# Designing a minibinder against GreA

The target is transcription elongation factor GreA from Thermodesulfobium.

Target sequence: MKEIINLTQEGYDRLKNELEYLRDVKLKEISERIQEAKDFAEDFGNLEYEEAKSEQAMVLARVNELEAQLSNARIIDKDKIEISRVGIGCKVVVKDLNKKTIKEYTILEPIEADPVNGKISFQSPVGKALFGKQVGDEVTVHTPGGQTIKLKVVSIERA

Starting binder sequence: MKSVNEFAEEARAILSEEHPEQLEEFEELYFVQFGPDGSEEKSGDNYRIFREIAEYFYDLQMRKSKALRRLLKSLQ

Co-folded model of the target and the binder:
Amino acid sequence: MKEIINLTQEGYDRLKNELEYLRDVKLKEISERIQEAKDFAEDFGNLEYEEAKSEQAMVLARVNELEAQLSNARIIDKDKIEISRVGIGCKVVVKDLNKKTIKEYTILEPIEADPVNGKISFQSPVGKALFGKQVGDEVTVHTPGGQTIKLKVVSIERA
Amino acid sequence: MKSVNEFAEEARAILSEEHPEQLEEFEELYFVQFGPDGSEEKSGDNYRIFREIAEYFYDLQMRKSKALRRLLKSLQ
């Protein structure tokens, strides 16, 4: 069974570009390094060869992961994003009721998460708490140390 | 390989020593994504996201922190 991944167009393009780079450029570079290491290896633990083979395995694993993710990907139609409740592809404005500040989060799949830029996974603690909520709803998220953060949903927009 | 939680403890120690004024922002970014207990799942997304958070603070320190540089190397 394959799980559908709902990506923005921008997220899909980024993953596709990474896949193409790894497959078409990086793996070729690594293959060349492996061959060069073999040409000079005679009778030792060829450190360069071993490092190149290790990197090849890591890159191949990433390629396989990207191929699976892209084959299961559905691109979010921005014009059809439901905004009656927080969902994937929503930009949510919340009020931090403790600090009296306004925060803005875009709720996305884990693979598109980028907390520095306000993009959070729907599986993250804040993302989970907000998911499915409506404007006016309040949520409580527990912090390390036992304190709580209270957020009120102020608006839901299409990202 | 260390978990994101273990890397986070290292980052807290580094920031506490070098730039304690940045700890609150670190905890906000980390907590929003990983929560109070962090993540024990060793997924590539979790390591990428944590690395991006750590790089953000490294950049804020004008890339001068040797401790953060070492931590970032461990994440690769």

Every structure and binding outcome here is a computed prediction, not a laboratory measurement.

## Helix 2 and the target's lysines

The first mutant swaps E to K at position 28 of the template, meaning the best binder so far. The binder's E28 forms salt bridges with target K99 and K103. Would its predicted binding be weaker or stronger?

Prediction: Weaker, most likely. No reliable bound arrangement emerges, probably because lysine turns charge attraction into repulsion. The swap is dropped.

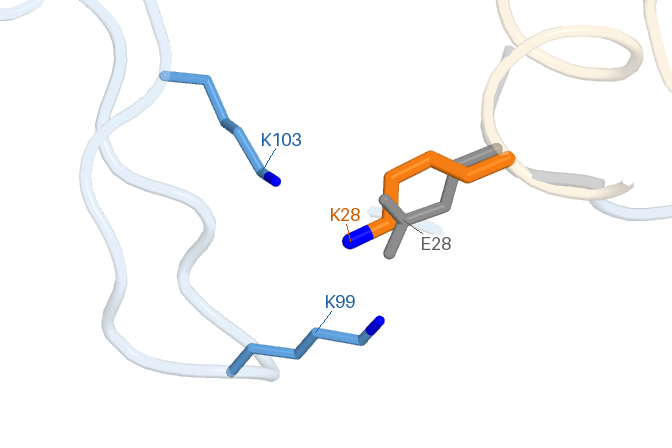
E to K at position 28 beside target K99 and K103, with the old side chain gray, the new one orange and target residues blue. Here and below, any dashes link polar atoms that lie close in one sampled model; the text counts only contacts that most of the models share.

The next mutant swaps E to R at position 24, F to I at position 31 and P to E at position 36. E24 pairs with target K99, F31 lies against target V141, H142, T143, P144 and I149, and P36 meets target T143 and P144. Might this weaken predicted binding?

Prediction: Not weaker, just about equivalent, so the template stays. I31 keeps target T143 and I149, E36 keeps target P144, and R24 has no lasting partner. Binder E28 loses target K103, while binder D45 gains target P110. An aromatic ring at 31 appears dispensable.

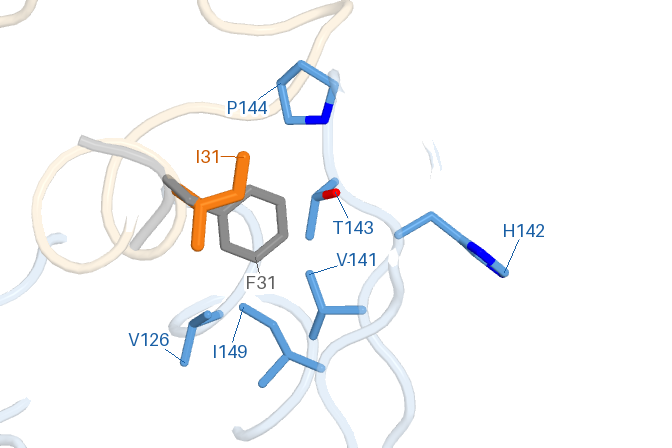
F to I at position 31, with target V141, H142, T143, P144 and I149.

## Around the target's 110 to 116 stretch

Binder E52 sits close to target D114, another acid. Is swapping E to Y at position 52 predicted to give a better binder?

Prediction: No, a comparable one, and it is not kept. Y52 rests against target D114 without the charge conflict, suggesting that the repulsion costs little.

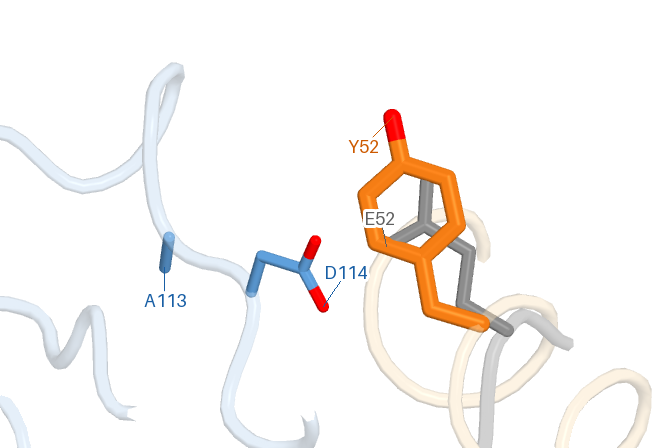
E to Y at position 52, with target A113 and D114.

Binder L29 nestles against target V116. In which direction does L to E at position 29 push predicted binding?

Prediction: Steeply downward. The mutant cannot be placed with confidence. A carboxylate probably pays heavily for giving up water beside a nonpolar valine.

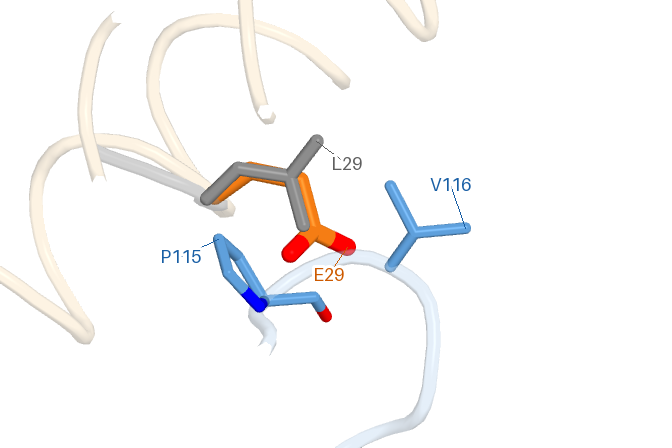
L to E at position 29, with target P115 and V116.

Another mutant combines F to R at position 34, D to I at position 45 and Y to W at position 56. F34 grazes target P125, D45 leans on target I111, and Y56 on target V116. Is predicted binding unchanged?

Prediction: No, it falls sharply. With no dependable complex to inspect, the loss cannot be traced to one swap.

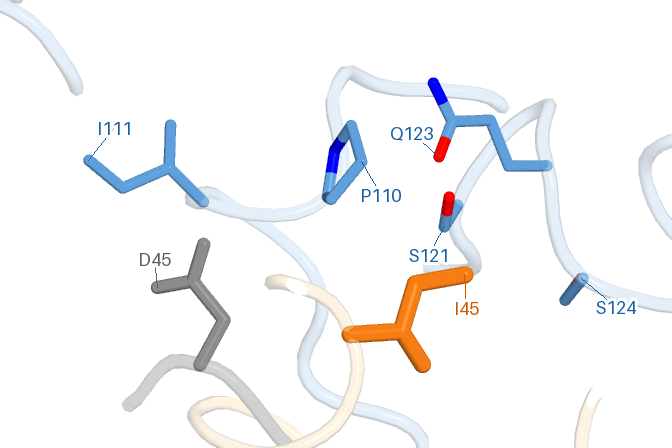
D to I at position 45, overlaid on the template's pose, with target P110, I111, S121, Q123 and S124.

## Along helix 2

Consider L to E at position 29, V to L at position 32 and Y to N at position 56. L29 and Y56 both touch target V116. V32 fits against target Y105, I120 and V126 and makes a backbone hydrogen bond to target S124. Rate the expected effect: helps, hurts, or neutral?

Prediction: Hurts badly, leaving the binder's placement uncertain. E29 is very damaging by itself, so this says little about the other swaps.

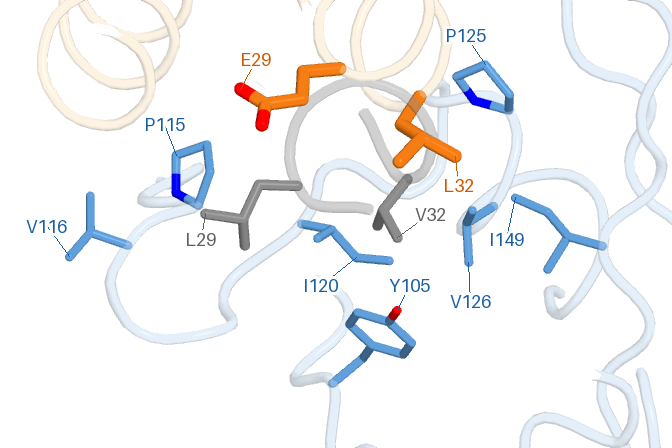
V to L at position 32 and L to E at position 29, with target Y105, V116, I120 and V126.

Binder Q33 lies against target P115. Would Q to L at position 33 make modelled binding weaker or stronger?

Prediction: Much weaker, most likely, with no trustworthy pose. Leucine would seem to suit a proline neighbor, so that contact does not explain the loss. The site may need a polar amide.

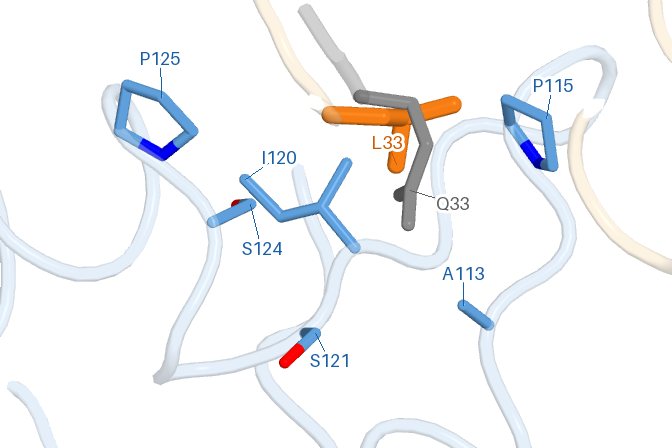
Q to L at position 33, with target P115, I120, S121 and S124.

Binder E24 forms a salt bridge with target K99. Might G in its place, the swap E to G at position 24, weaken predicted binding?

Prediction: Not weaker, just about the same, and the template stands. The bridge disappears, as does binder V32's backbone hydrogen bond to target S124. Neither seems essential, and target K99 still has binder E28 as a partner.

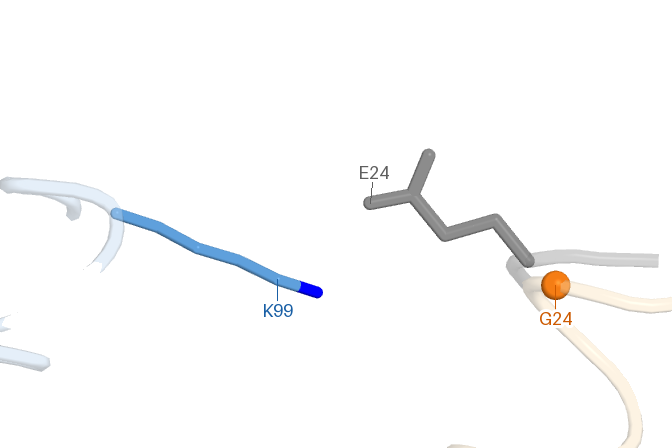
E to G at position 24, with target K99.

## Helix 3 and its neighbor, helix 2

Binder D59 has no persistent contact with the target. Is D to N at position 59 predicted to be an improvement?

Prediction: No, it is comparable and is set aside. N59 also finds no partner, so charge here probably matters little.

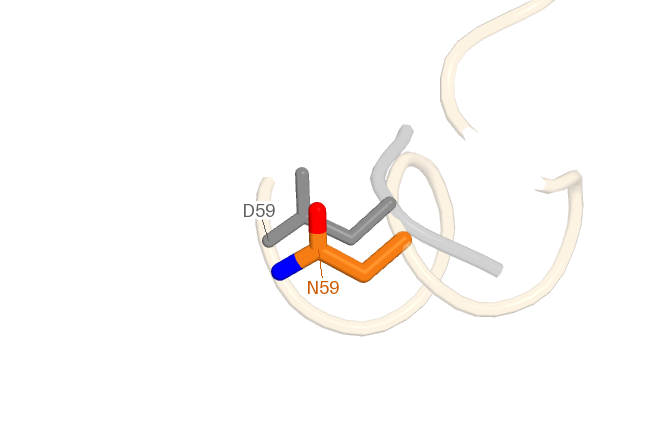
D to N at position 59, with no target residue near enough to draw.

Now take E to A at position 28, F to Y at position 31 and I to G at position 53. E28 bridges target K99 and K103, F31 covers target V141 to P144 and I149, and I53 brushes target P115 and V116. Which way does computed binding move?

Prediction: Far downward, and no convincing complex forms. Alanine cannot make salt bridges, tyrosine adds a hydroxyl to accommodate, and glycine may loosen helix 3. Any of these could contribute.

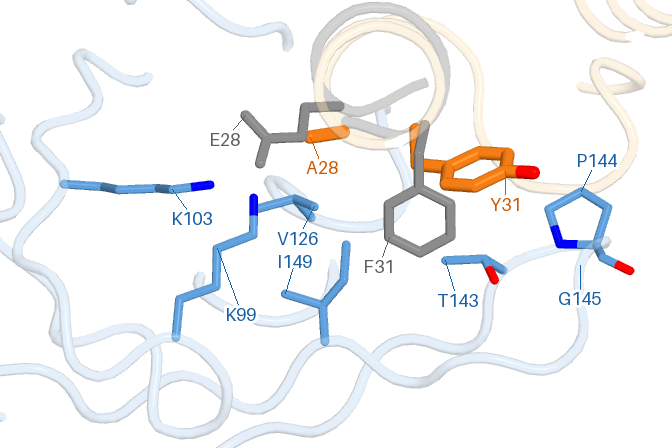
F to Y at position 31 and E to A at position 28, with target K99, K103, T143, P144 and I149.

Swapping E to D at position 28 shortens the acid that reaches target K99 and K103. Does it leave predicted binding unchanged?

Prediction: Yes, essentially, so E28 remains. D28 pairs only with target K99, while binder P36 gains target H142 and binder D45 gains target P110. Given the lysine result, charge seems to matter more here than reach.

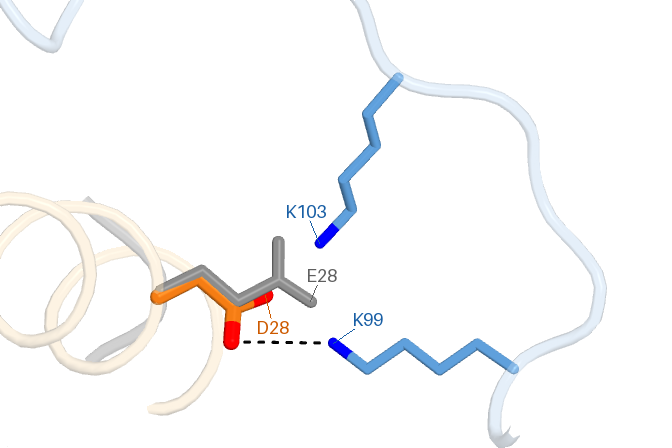
E to D at position 28, with target K99 and K103.

## Helix 3 against target P110 to P115

This mutant swaps E to Y at position 28, R to K at position 48 and I to W at position 49. E28 pairs with the target lysines, R48 hydrogen bonds to the backbone of target P110, I111 and A113, and I49 sits on target A113 and P115. Is it expected to help, hurt, or be neutral?

Prediction: It hurts greatly, and the binder finds no clear seat. The lost acid, altered hydrogen bonding and tryptophan's bulk are all plausible causes.

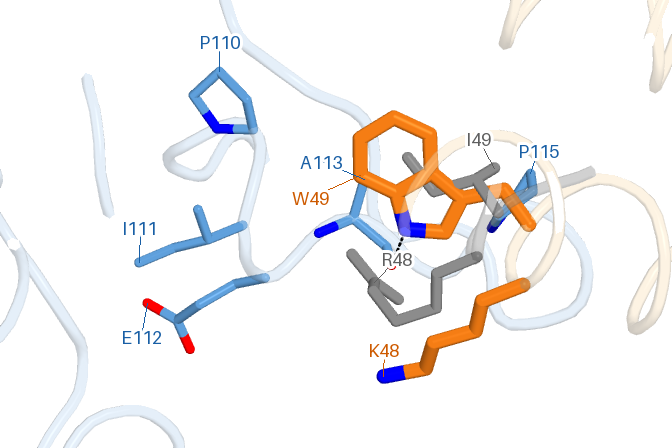
I to W at position 49 and R to K at position 48, with target P110, I111, A113 and P115.

The lone swap R to I at position 48 replaces the side chain bonded to that same target backbone. Would predicted binding be weaker or stronger?

Prediction: Far weaker, most likely, with no reliable placement. Isoleucine's side chain cannot donate hydrogen bonds, which suggests that arginine's grip on the backbone anchors the binder.

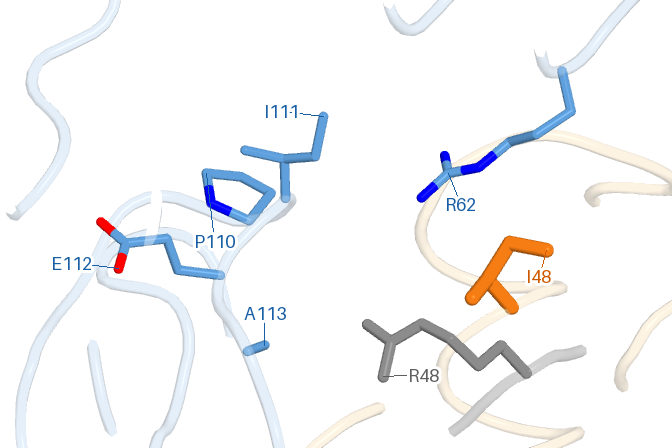
R to I at position 48, with target P110, I111, E112 and A113.

Swapping E to A at position 52 trims away the acid beside target D114. Might the mutant be a weaker binder in the model?

Prediction: Not weaker, just equivalent, and it is not adopted. A52 only skims target D114 and V116. Glutamate, tyrosine and alanine fare alike, so this position appears permissive.

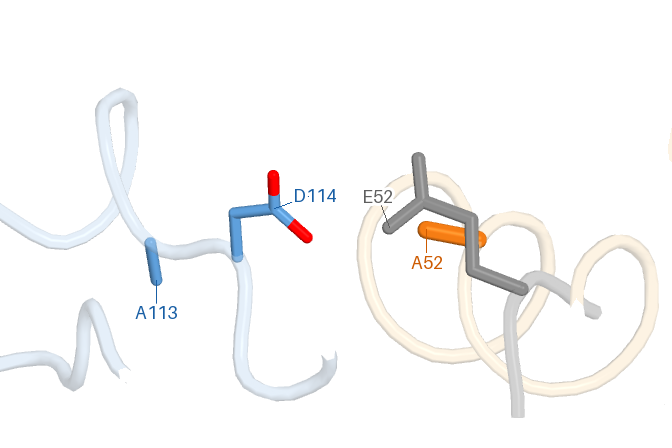
E to A at position 52, with target A113 and D114.

Binder D45 rests on target I111. Is D to N at position 45 predicted to make the better binder?

Prediction: Yes, better, and this mutant becomes the template. N45 hydrogen bonds to target R62 and the backbone of target P110, and makes a backbone hydrogen bond with target E65. Binder R48 loses its bond to target P110. The gain may arise because an amide can donate hydrogen bonds, whereas a carboxylate only accepts them.

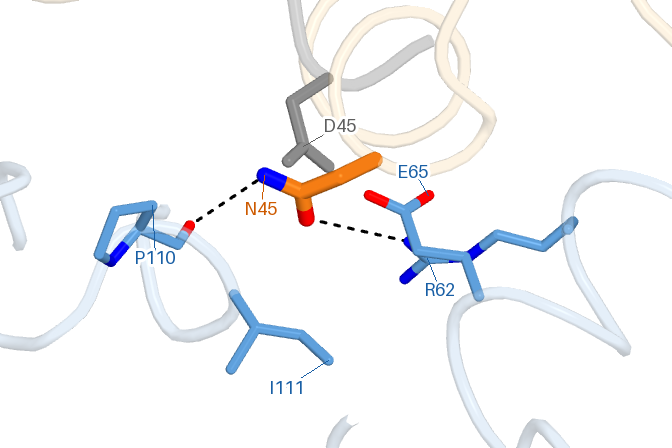
D to N at position 45, with target R62, E65, P110 and I111.

## The binder's loop and the end of helix 2

In the template carrying N45, loop residue E41 has no settled target contact. In which direction does E to Y at position 41 push predicted binding?

Prediction: Nowhere; it stays about level, and the swap is not retained. Y41 also fails to engage, apparently lying too far from the target.

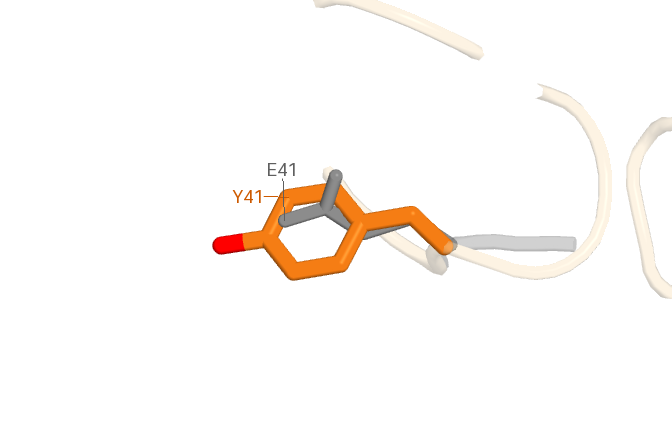
E to Y at position 41, with no target residue close enough to show.

A related mutant joins E to Y at position 41 with F to Q at position 31 and Q to N at position 33. E41 lacks a partner, F31 covers the target patch around T143 and I149, and Q33 meets target P115. Does this leave predicted binding unchanged?

Prediction: No, it rises greatly, and all three swaps enter the template. Y41 now lies against target P110, S121, Q123 and S124. Q31 retains target T143 and I149, while N33 lightly brushes target P115, I120, S124 and P125.

Elsewhere, binder V32 gains a backbone-to-backbone hydrogen bond with target V126. Binder N45 presses on target P110, and binder R48 regains its bond there. Binder E24, E28 and L29 lose target K99, K103 and V116, respectively. Since Y41 alone changes little, the smaller residues at 31 and 33 may let the binder resettle and bring the ring into reach, but no single swap can take the credit.

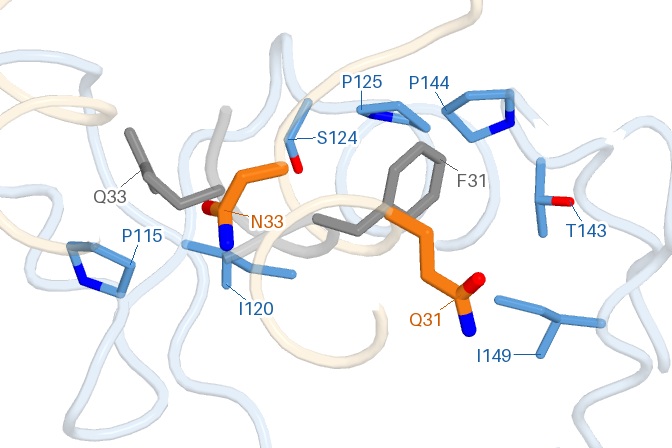
F to Q at position 31 and Q to N at position 33, with target P115, I120, S124, P125, T143 and I149.

## Helix 3 beside target V116

In this template, binder Y56 leans on target V116. Rate the predicted effect of Y to I at position 56: helps, hurts, or neutral?

Prediction: Hurts, so Y56 stays. I56 still meets target V116, so the contacts alone do not explain the drop. A flat ring may cover the valine better than a branched chain.

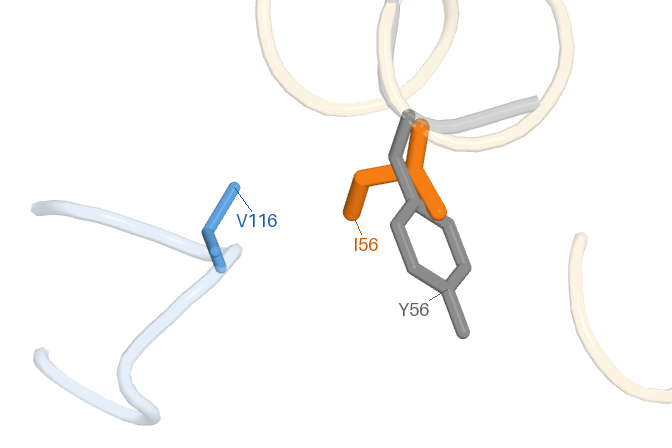
Y to I at position 56, with the template overlaid on the mutant's pose beside target V116.

Swapping Y to H at position 56 changes the ring that touches target V116. Would predicted binding be weaker or stronger?

Prediction: Probably neither; it is roughly equal, and the template holds. H56 keeps the contact, consistent with a preference for an aromatic ring.

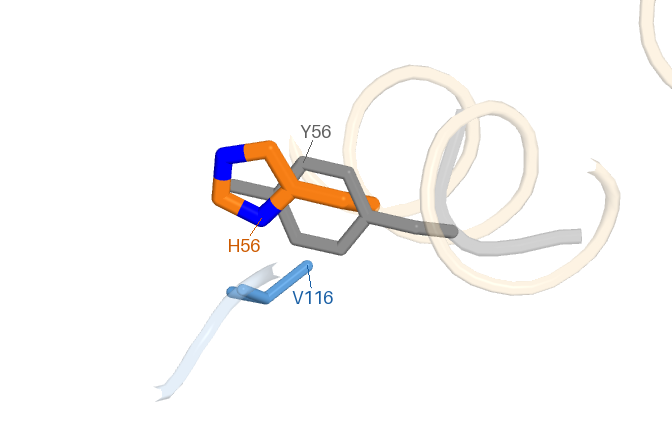
Y to H at position 56, with target V116.

## The whole interface

The best design carries F to Q at position 31, Q to N at position 33, E to Y at position 41 and D to N at position 45. It is predicted to bind far better than the starting design, with a confidently modelled interface.

Final binder sequence: MKSVNEFAEEARAILSEEHPEQLEEFEELYQVNFGPDGSEYKSGNNYRIFREIAEYFYDLQMRKSKALRRLLKSLQ

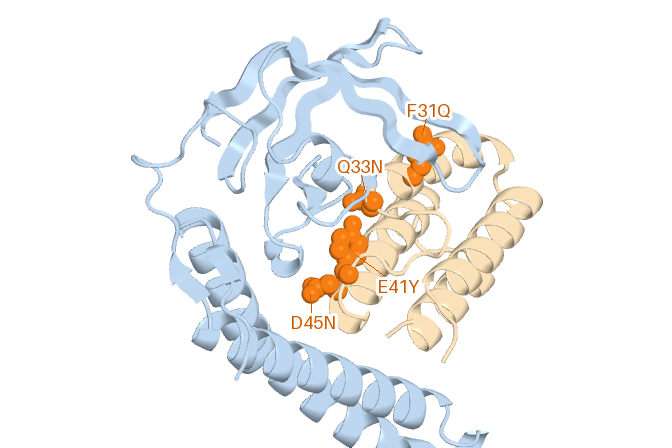
The final complex, with the target pale blue, the binder pale orange and side chains that differ from the start as orange spheres.

The predictions favor a binder that combines hydrogen bonding and nonpolar packing along the target's 110 to 116 stretch. Arginine at binder position 48 holds the backbone of target P110, I111 and A113. Asparagine is favored over aspartate at 45, although in the final complex it rests on target P110 without its earlier hydrogen bonds. Binder I49 and I53 cover target P115, and a ring at 56, tyrosine or histidine, suits target V116.

On helix 2, the predictions favor an acid at 28 facing target K99, and the best design keeps V32 against target Y105, I120 and V126. The binder's amides Q31 and N33 are favored as a set with Y41 in the loop. Binder positions 24, 52 and 59 appear tolerant of the swaps tried.

The predictions argue against lysine at 28, glutamate at 29, leucine at 33, and isoleucine at 48 or 56, each judged in the template of the moment. That context matters, since a side chain that is idle in one design, like Y41, can join the interface when other positions change.